The starting design is a nanobody directed at an ImmA/IrrE family metallo-endopeptidase from Mogibacterium. Its structures and the effects of its mutations are computed by a model: plausible, but never checked by measurement.

Target: MTRYEKLLAEYEDRVSVYERPSLIDGFIIDDCILINTHLTESEKLCILAEELGHYETSVGDLTFLDSIPKLKQEYRARKWGIEKICPYSTIQTAISNGCSNVYELSEELDLSVNFLNEALRYYNFI

Starting nanobody: QVQLQESGGGLVQAGGSLRLSCAASGSNVSNGVMGWYRQAPGKQREFVAISYLESTQYAGSVKGRFTISRDNAKNTVYLQMNSLEPEDTAVYYCNVETPLGDYWGQGTQVTVSA

The two are predicted to dock like this:
């Protein structure tokens, strides 16, 4: 099973995930996630992790969107997704094994370049 | 552990300006969400302004009058407050959330007299 398929299976009882052609990479409404079917497997994994971040970090959220500023909500969702599929130690190990740029990390970790740039900034590597 | 030191509060007449500073120590906070909240007497703490990476967000009541900025080299966030109104009177709190945790300053009093 791919990393994407494993993550789908982990959440099959809690969220519904749909793959469709789309102009955007993905989005979530309540417990329904849409992922652009034209993405690569590694891109789908990264997008799924981000949307699950919104799902998981909205626990305890009432119907009032102004209780937490939108940028803070986005930060917390991003934090969850990064830590879920790209823990700090995973990046450190890849660097120790010889990865010296984001493209080598992307190949080694099977994560999109865009997601890895976000993770590297999140962990203060860049 | 991150510690936050706020400064720049005080008494000012309506229409005046103040600049708040919040210096972080203990760790680099440039990867975090940095911002300002305020609490007036008898009211709940409310969002004022936040900065994350290249994005900013303001409460509607301060948009156009307040400006948040960051100096990552000094590990510091600022709030420039212009055209102050008596309704801006509150204790202003600095907040920084990073992968290490969610940190709050002790607050600085801003008082705007009519």
């Amino acid at each position: 099973m791919t990393r994407y398929e494993k993550l789908l299976a982990e959440y099959e009882d809690r969220v519904s995930v749909y793959e469709r052609p789309s102009l955007i990479d993905g989005f979530i409404i309540d417990d329904c996630i849409l992922i652009n079917t034209h993405l690569t497997e590694s891109e789908k994994l990264c997008i799924l992790a981000e949307e699950l971040g919104h799902y998981e970090t909205s626990v305890g959220d009432l119907t009032f969107l102004d209780s937490i500023p939108k940028l803070k909500q986005e930060y917390r969702a991003r934090k969850w997704g990064i830590e879920k599929i790209c823990p700090y130690s995973t990046i450190q190990t890849a660097i120790s094994n010889g990865c010296s740029n984001v493209y080598e990390l992307s190949e080694e970790l099977d994560l999109s370049v865009n997601f890895l740039n976000e993770a590297l900034r999140y962990y203060n590597f860049i | 552990q991150v510690q936050l030191q706020e400064s720049g509060g005080g008494l000012v007449q309506a229409g005046g300006s103040l600049r708040l500073s919040c210096a972080a120590s203990g760790s680099n906070v440039s990867n975090g969400v940095m911002g300002w909240y305020r609490q007036a007497p008898g009211k709940q703490r409310e969002f004022v302004a936040i900065s994350y990476l290249e994005s900013t967000q303001y409460a509607g009541s301060v948009k156009g009058r307040f400006t948040i900025s960051r100096d990552n080299a000094k590990n510091t966030v600022y709030l420039q407050m212009n055209s102050l109104e008596p309704e801006d009177t509150a204790v202003y709190y600095c907040n920084v959330e990073t992968p290490l945790g969610d940190y709050w300053g002790q607050g600085t009093q801003v008082t705007v007299s009519a």

Both chains are numbered sequentially, without an antibody numbering scheme. The nanobody's CDR2 covers target P69 and L71, CDR3 brings acidic side chains to target K72 and R76, and the loops together surround target Y75 and reach R121 and Y122. Mutated residues always belong to the nanobody. Each variant is compared with the template, the best design so far.

The first variant combines N28S, N31T and E97D. N28 grazes target N124, N31 hydrogen-bonds to the backbone of target Y122, and E97 forms salt bridges with target K72 and R76. The calculation disfavors it. T31 loses the hydrogen bond, and the shorter D97 pairs with target R76 and K79 instead; either change could be responsible.

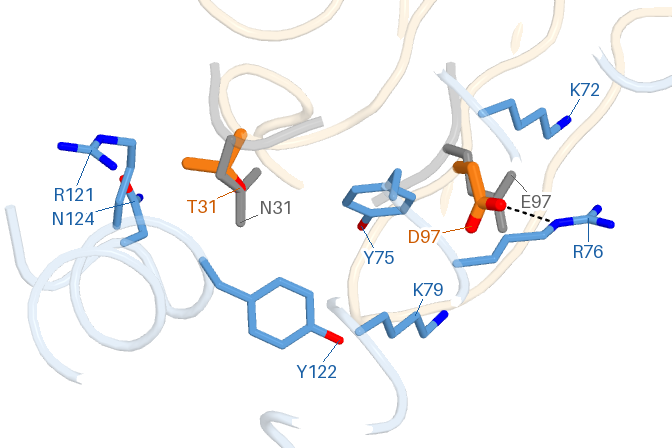
E97D and N31T near target K72, R76, K79 and Y122, with old side chains gray, new ones orange and target residues blue. In every panel, a dashed line is a polar contact in that particular model; the discussion ignores those that don't recur across predictions.

E97W and T98I replace that same glutamate and a threonine whose backbone bonds to target Y75. This pair is strongly disfavored, and the model finds no reliable placement for the nanobody. A bulky, uncharged ring probably suits the basic patch poorly, although T98I may contribute.

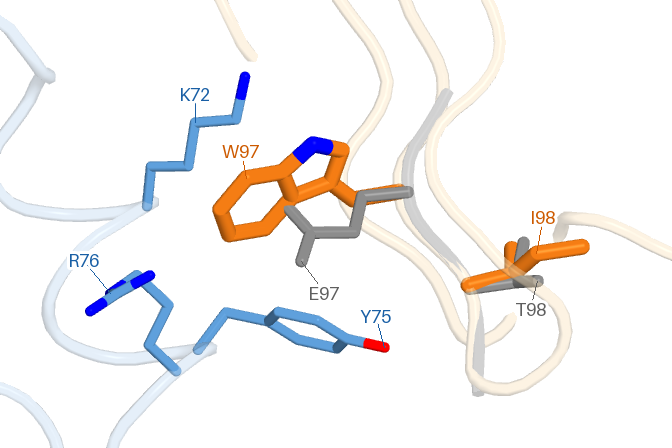
E97W and T98I with target K72, Y75 and R76.

N31D alone turns the amide bonded to target Y122 into a carboxylate. It is disfavored. D31 only skims the target, and T98 loses its bond to target Y75. Aspartate resembles asparagine in shape but cannot donate a hydrogen bond to a backbone carbonyl, which likely explains the result.

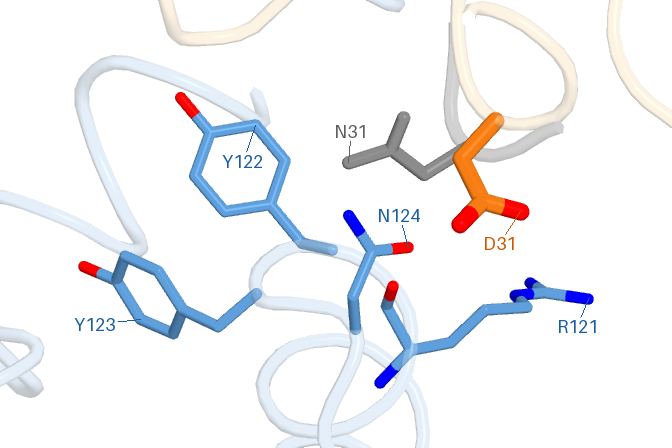
N31D beside target R121, Y122 and N124.

N28D, L53Y and D102E alter a residue near target N124, a leucine resting against target R121 and an aspartate paired with target R76. The calculation favors this variant, and all three mutations enter the template. Y53 adds a hydrogen bond to the R121 backbone, while the longer E102 reaches target K72 as well as R76. Both gains are plausible causes, but neither is tested alone.

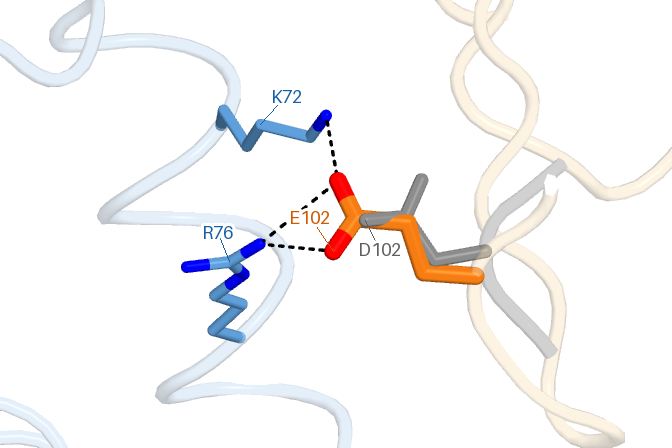
D102E with target K72 and R76.

Y53D and Q57F remove the new tyrosine from target R121 and a glutamine that bonds to the backbone of target K70 and L71. They are heavily disfavored, leaving no dependable model of the complex. Disturbing two CDR2 footholds at once may be too much.

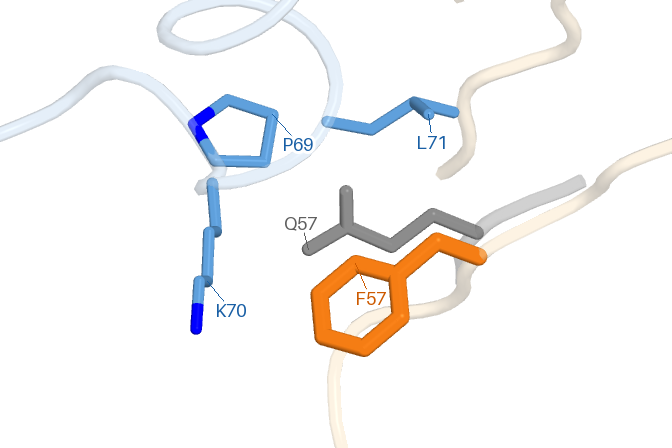
Q57F beside target P69, K70 and L71.

S55T and E97P change a serine touching target L71 and the glutamate between target K72 and R76. The result is disfavored. The nanobody settles elsewhere, with P97 brushing target F27 and I29. Proline removes the charge and constrains the backbone, so it is the likelier cause.

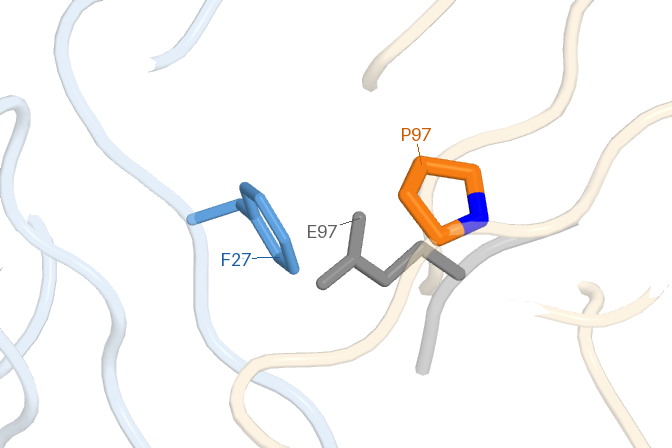
E97P near target F27, with the old binder laid onto the new pose.

Y52T removes a ring lying against target L71 and Y75. The calculation is essentially indifferent, and the template stays. T52 keeps only the L71 contact, and Y53 loses its backbone hydrogen bond. The tyrosine at 52 apparently contributes less than its size suggests.

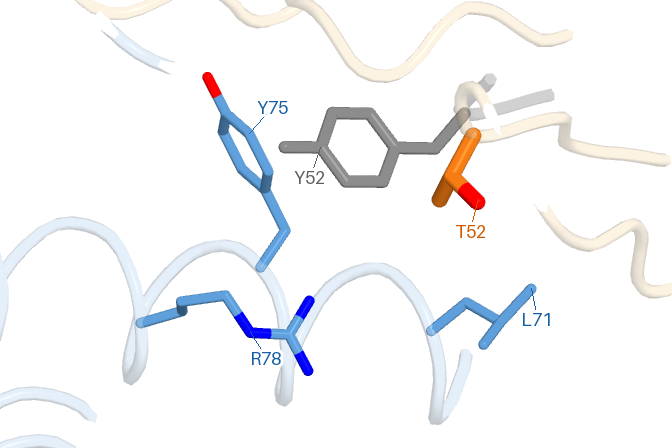
Y52T with target L71, Y75 and R78.

Y53R, E54D and Q57F come together next. Y53 contacts target R121, E54 forms a salt bridge with it, and Q57 holds the backbone of target K70 and L71. The variant is strongly disfavored and cannot be placed with confidence. R53 might repel R121, but Q57F, shared with the earlier CDR2 pair, is equally suspect.

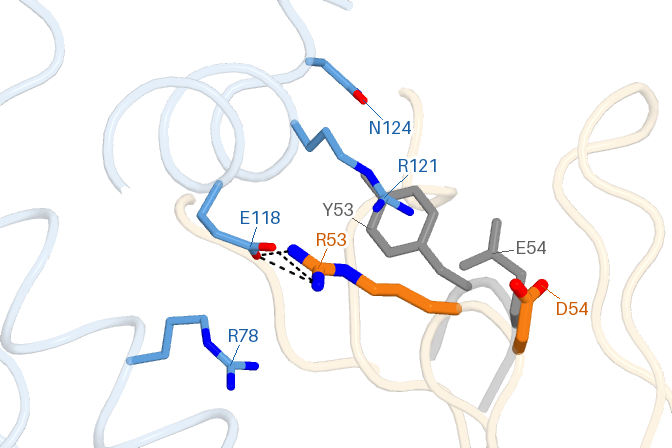
Y53R and E54D among target R78, E118, R121 and N124.

D28G, Y53N and Q57G shrink the side chains facing target N124, R121 and the P69–L71 stretch, respectively. The calculation disfavors them by a wide margin. Neither glycine keeps a lasting contact, and N53 hardly reaches R121. The lost CDR2 surface probably matters more than the peripheral D28.

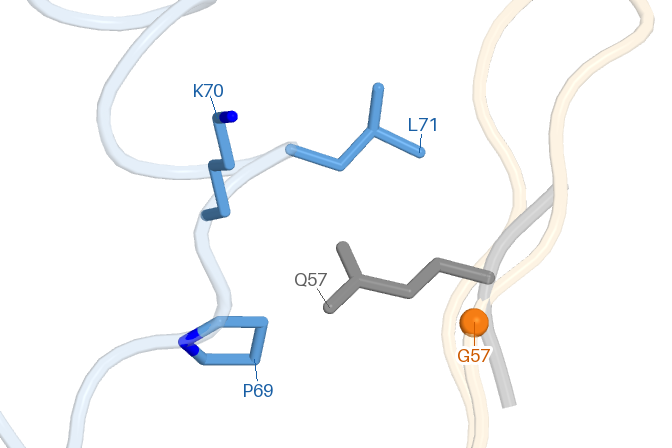
Q57G beside target P69, K70 and L71.

I50V trims a residue touching target P69, L71 and K72, while Y52W enlarges the ring against target L71 and Y75. This combination is favored and becomes the template. V50 retains P69 and L71, and W52 extends to target E74 and R78. The broad indole likely covers more of the helix, perhaps with room supplied by valine, although their effects are not separated.

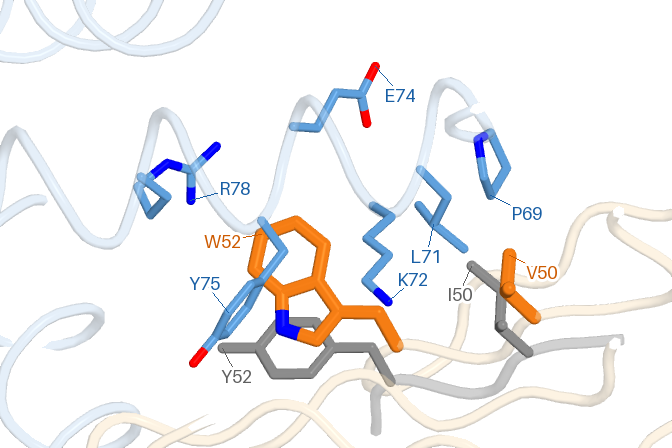
Y52W and I50V against target P69, L71, E74, Y75 and R78.

D28R and Q57M replace the light contact with target N124 and the amide bonded to target K70 and L71. The pair is sharply disfavored. The nanobody relocates, with R28 pairing with target D30 and M57 near target L23 and I24. A new salt bridge evidently need not compensate for leaving the original site.

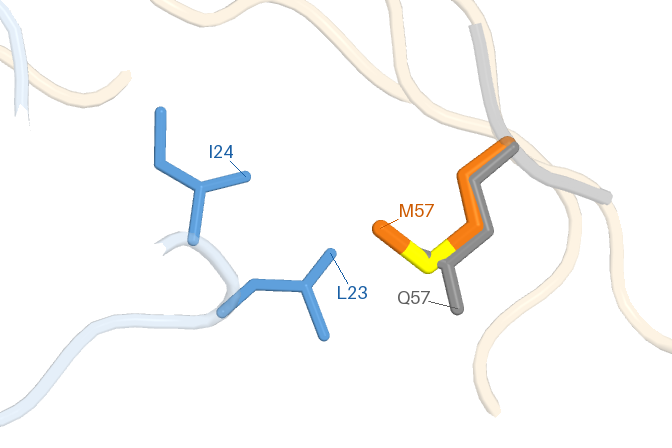
Q57M near target L23 and I24, with the old binder laid onto the new pose.

S30T, W52Y and Y53A change a serine grazing target N124, the indole along the target helix and the ring against target R121. The calculation disfavors the set. Y52 no longer reaches target E74 or R78, A53 makes no persistent contact, and E54 loses its salt bridge to R121. Reduced aromatic coverage is a reasonable explanation.

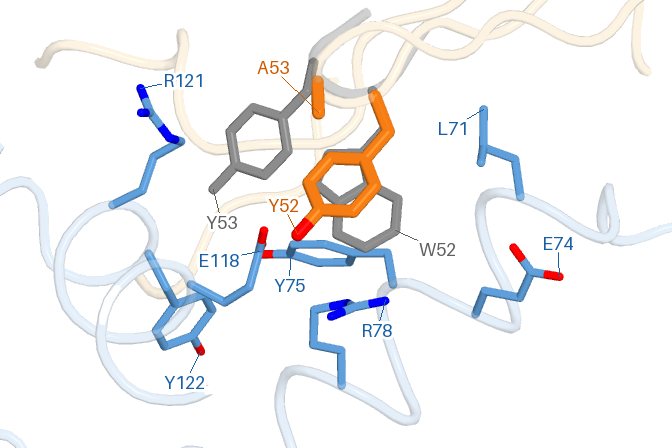
W52Y and Y53A with target L71, E74, Y75, R78 and R121.

Q57I and N95Y replace two amides, one bonded to the backbone of target K70 and L71, the other to target K72. They are strongly disfavored. The nanobody again shifts, leaving I57 near target I24 and Y95 without a stable partner. Lost hydrogen bonds or crowding by tyrosine could be at fault.

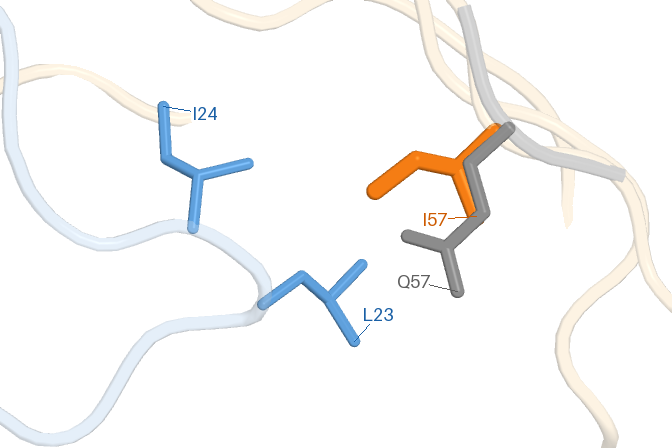
Q57I near target L23 and I24, with the old binder laid onto the new pose.

D28Q, S55I and E97M affect residues near target N124, against target L71 and paired with target K72 and R76, respectively. This variant is disfavored. Q28 and I55 keep their predecessors' contacts. M97 still lies against target Y75 and R76 but forms no salt bridges, and E102 loses its own to R76. Glutamate's charge seems to matter as well as its length.

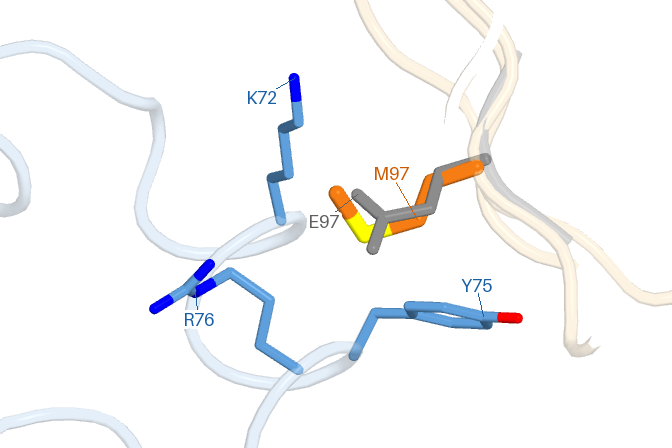
E97M with target K72, Y75 and R76.

P99Y replaces a CDR3 proline that rests against target Y122. The calculation favors it, and it joins the template. Y99 contacts target Y88, Y122, Y123 and N124, while N31 shifts its backbone hydrogen bond from target Y122 to R121. This single mutation earns the credit, probably because its ring nestles into a tyrosine cluster that proline only partly reaches.

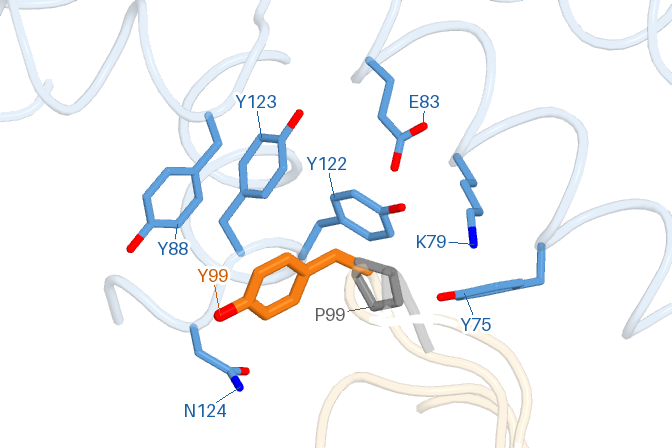
P99Y among target Y88, Y122, Y123 and N124.

V33F and G101R enlarge a valine against target K72 and Y75 and a glycine just within reach of target K79. They are disfavored. F33 adds target L71, but R101 finds no steady partner and Y99 loses target N124. Crowding, or a positive charge near a basic surface, may outweigh the added contact.

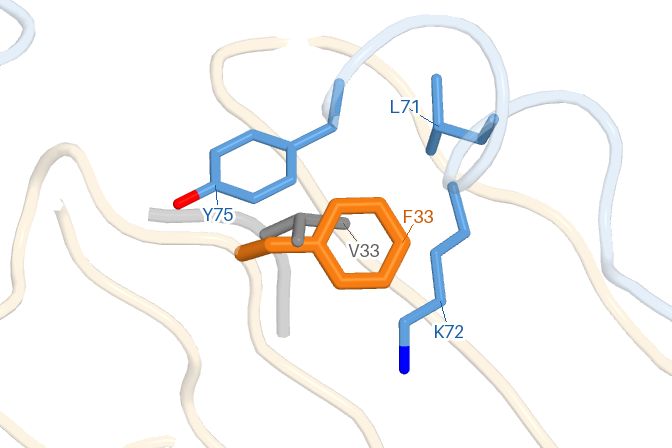
V33F with target L71, K72 and Y75.

V33I and Q57L change the same valine and the glutamine bonded to target K70 and L71. The calculation shows no real preference, so the template is kept. I33 adds target L71, and L57 lies against target P69, K70 and L71 without the hydrogen bonds. Nonpolar contact may offset their loss, so glutamine is not indispensable here.

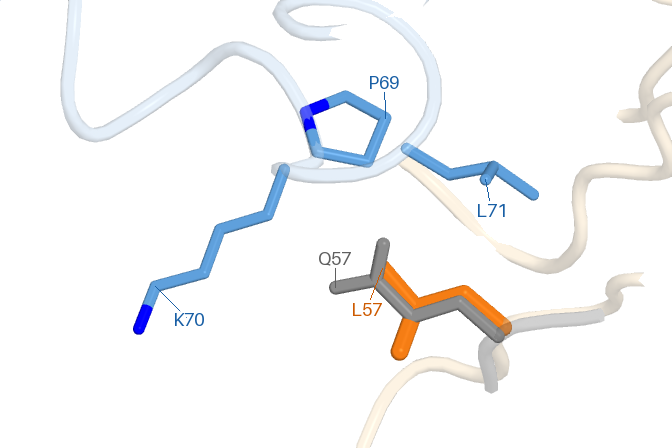
Q57L against target P69, K70 and L71.

The best design carries N28D, I50V, Y52W, L53Y, P99Y and D102E. The calculation favors it greatly over the start and models its interface with confidence.

Final nanobody: QVQLQESGGGLVQAGGSLRLSCAASGSDVSNGVMGWYRQAPGKQREFVAVSWYESTQYAGSVKGRFTISRDNAKNTVYLQMNSLEPEDTAVYYCNVETYLGEYWGQGTQVTVSA

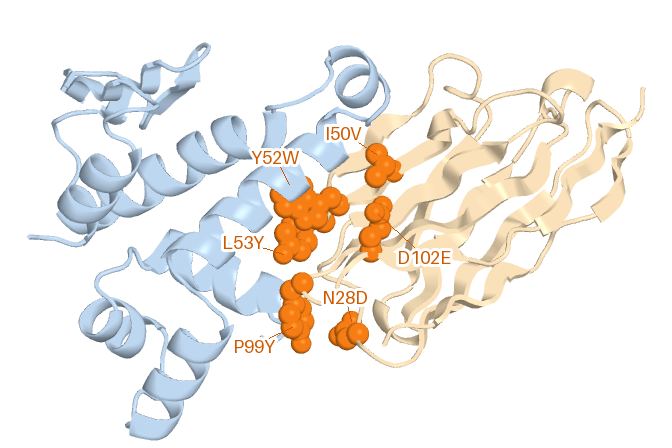
The final complex, with the target pale blue, the binder pale orange and side chains that differ from the start as orange spheres.

On this target, the predictions favor acidic side chains facing the basic helix and aromatic ones on either side. Nanobody E97 and E102 together engage target K72, R76 and K79, supported by the N95 hydrogen bond to K72. Tyrosine at 99, facing target Y88, Y122 and Y123, is the one improvement shown in isolation. Favored combinations also place tryptophan at 52 along the helix and tyrosine at 53 against target R121.

Nanobody F47 and V50 supply nonpolar cover for target P69, with V50 also reaching L71, and a modest aliphatic residue suits position 33. Position 31 prefers asparagine, whose amide can donate a hydrogen bond to the target backbone. At 57, glutamine is the best-supported choice and leucine is tolerated alongside I33.

The predictions argue against aspartate at 31, against replacing E97 and against stripping side chains from CDR2. Phenylalanine, glycine, methionine and isoleucine at 57 also warrant caution, although each is tested only alongside other mutations.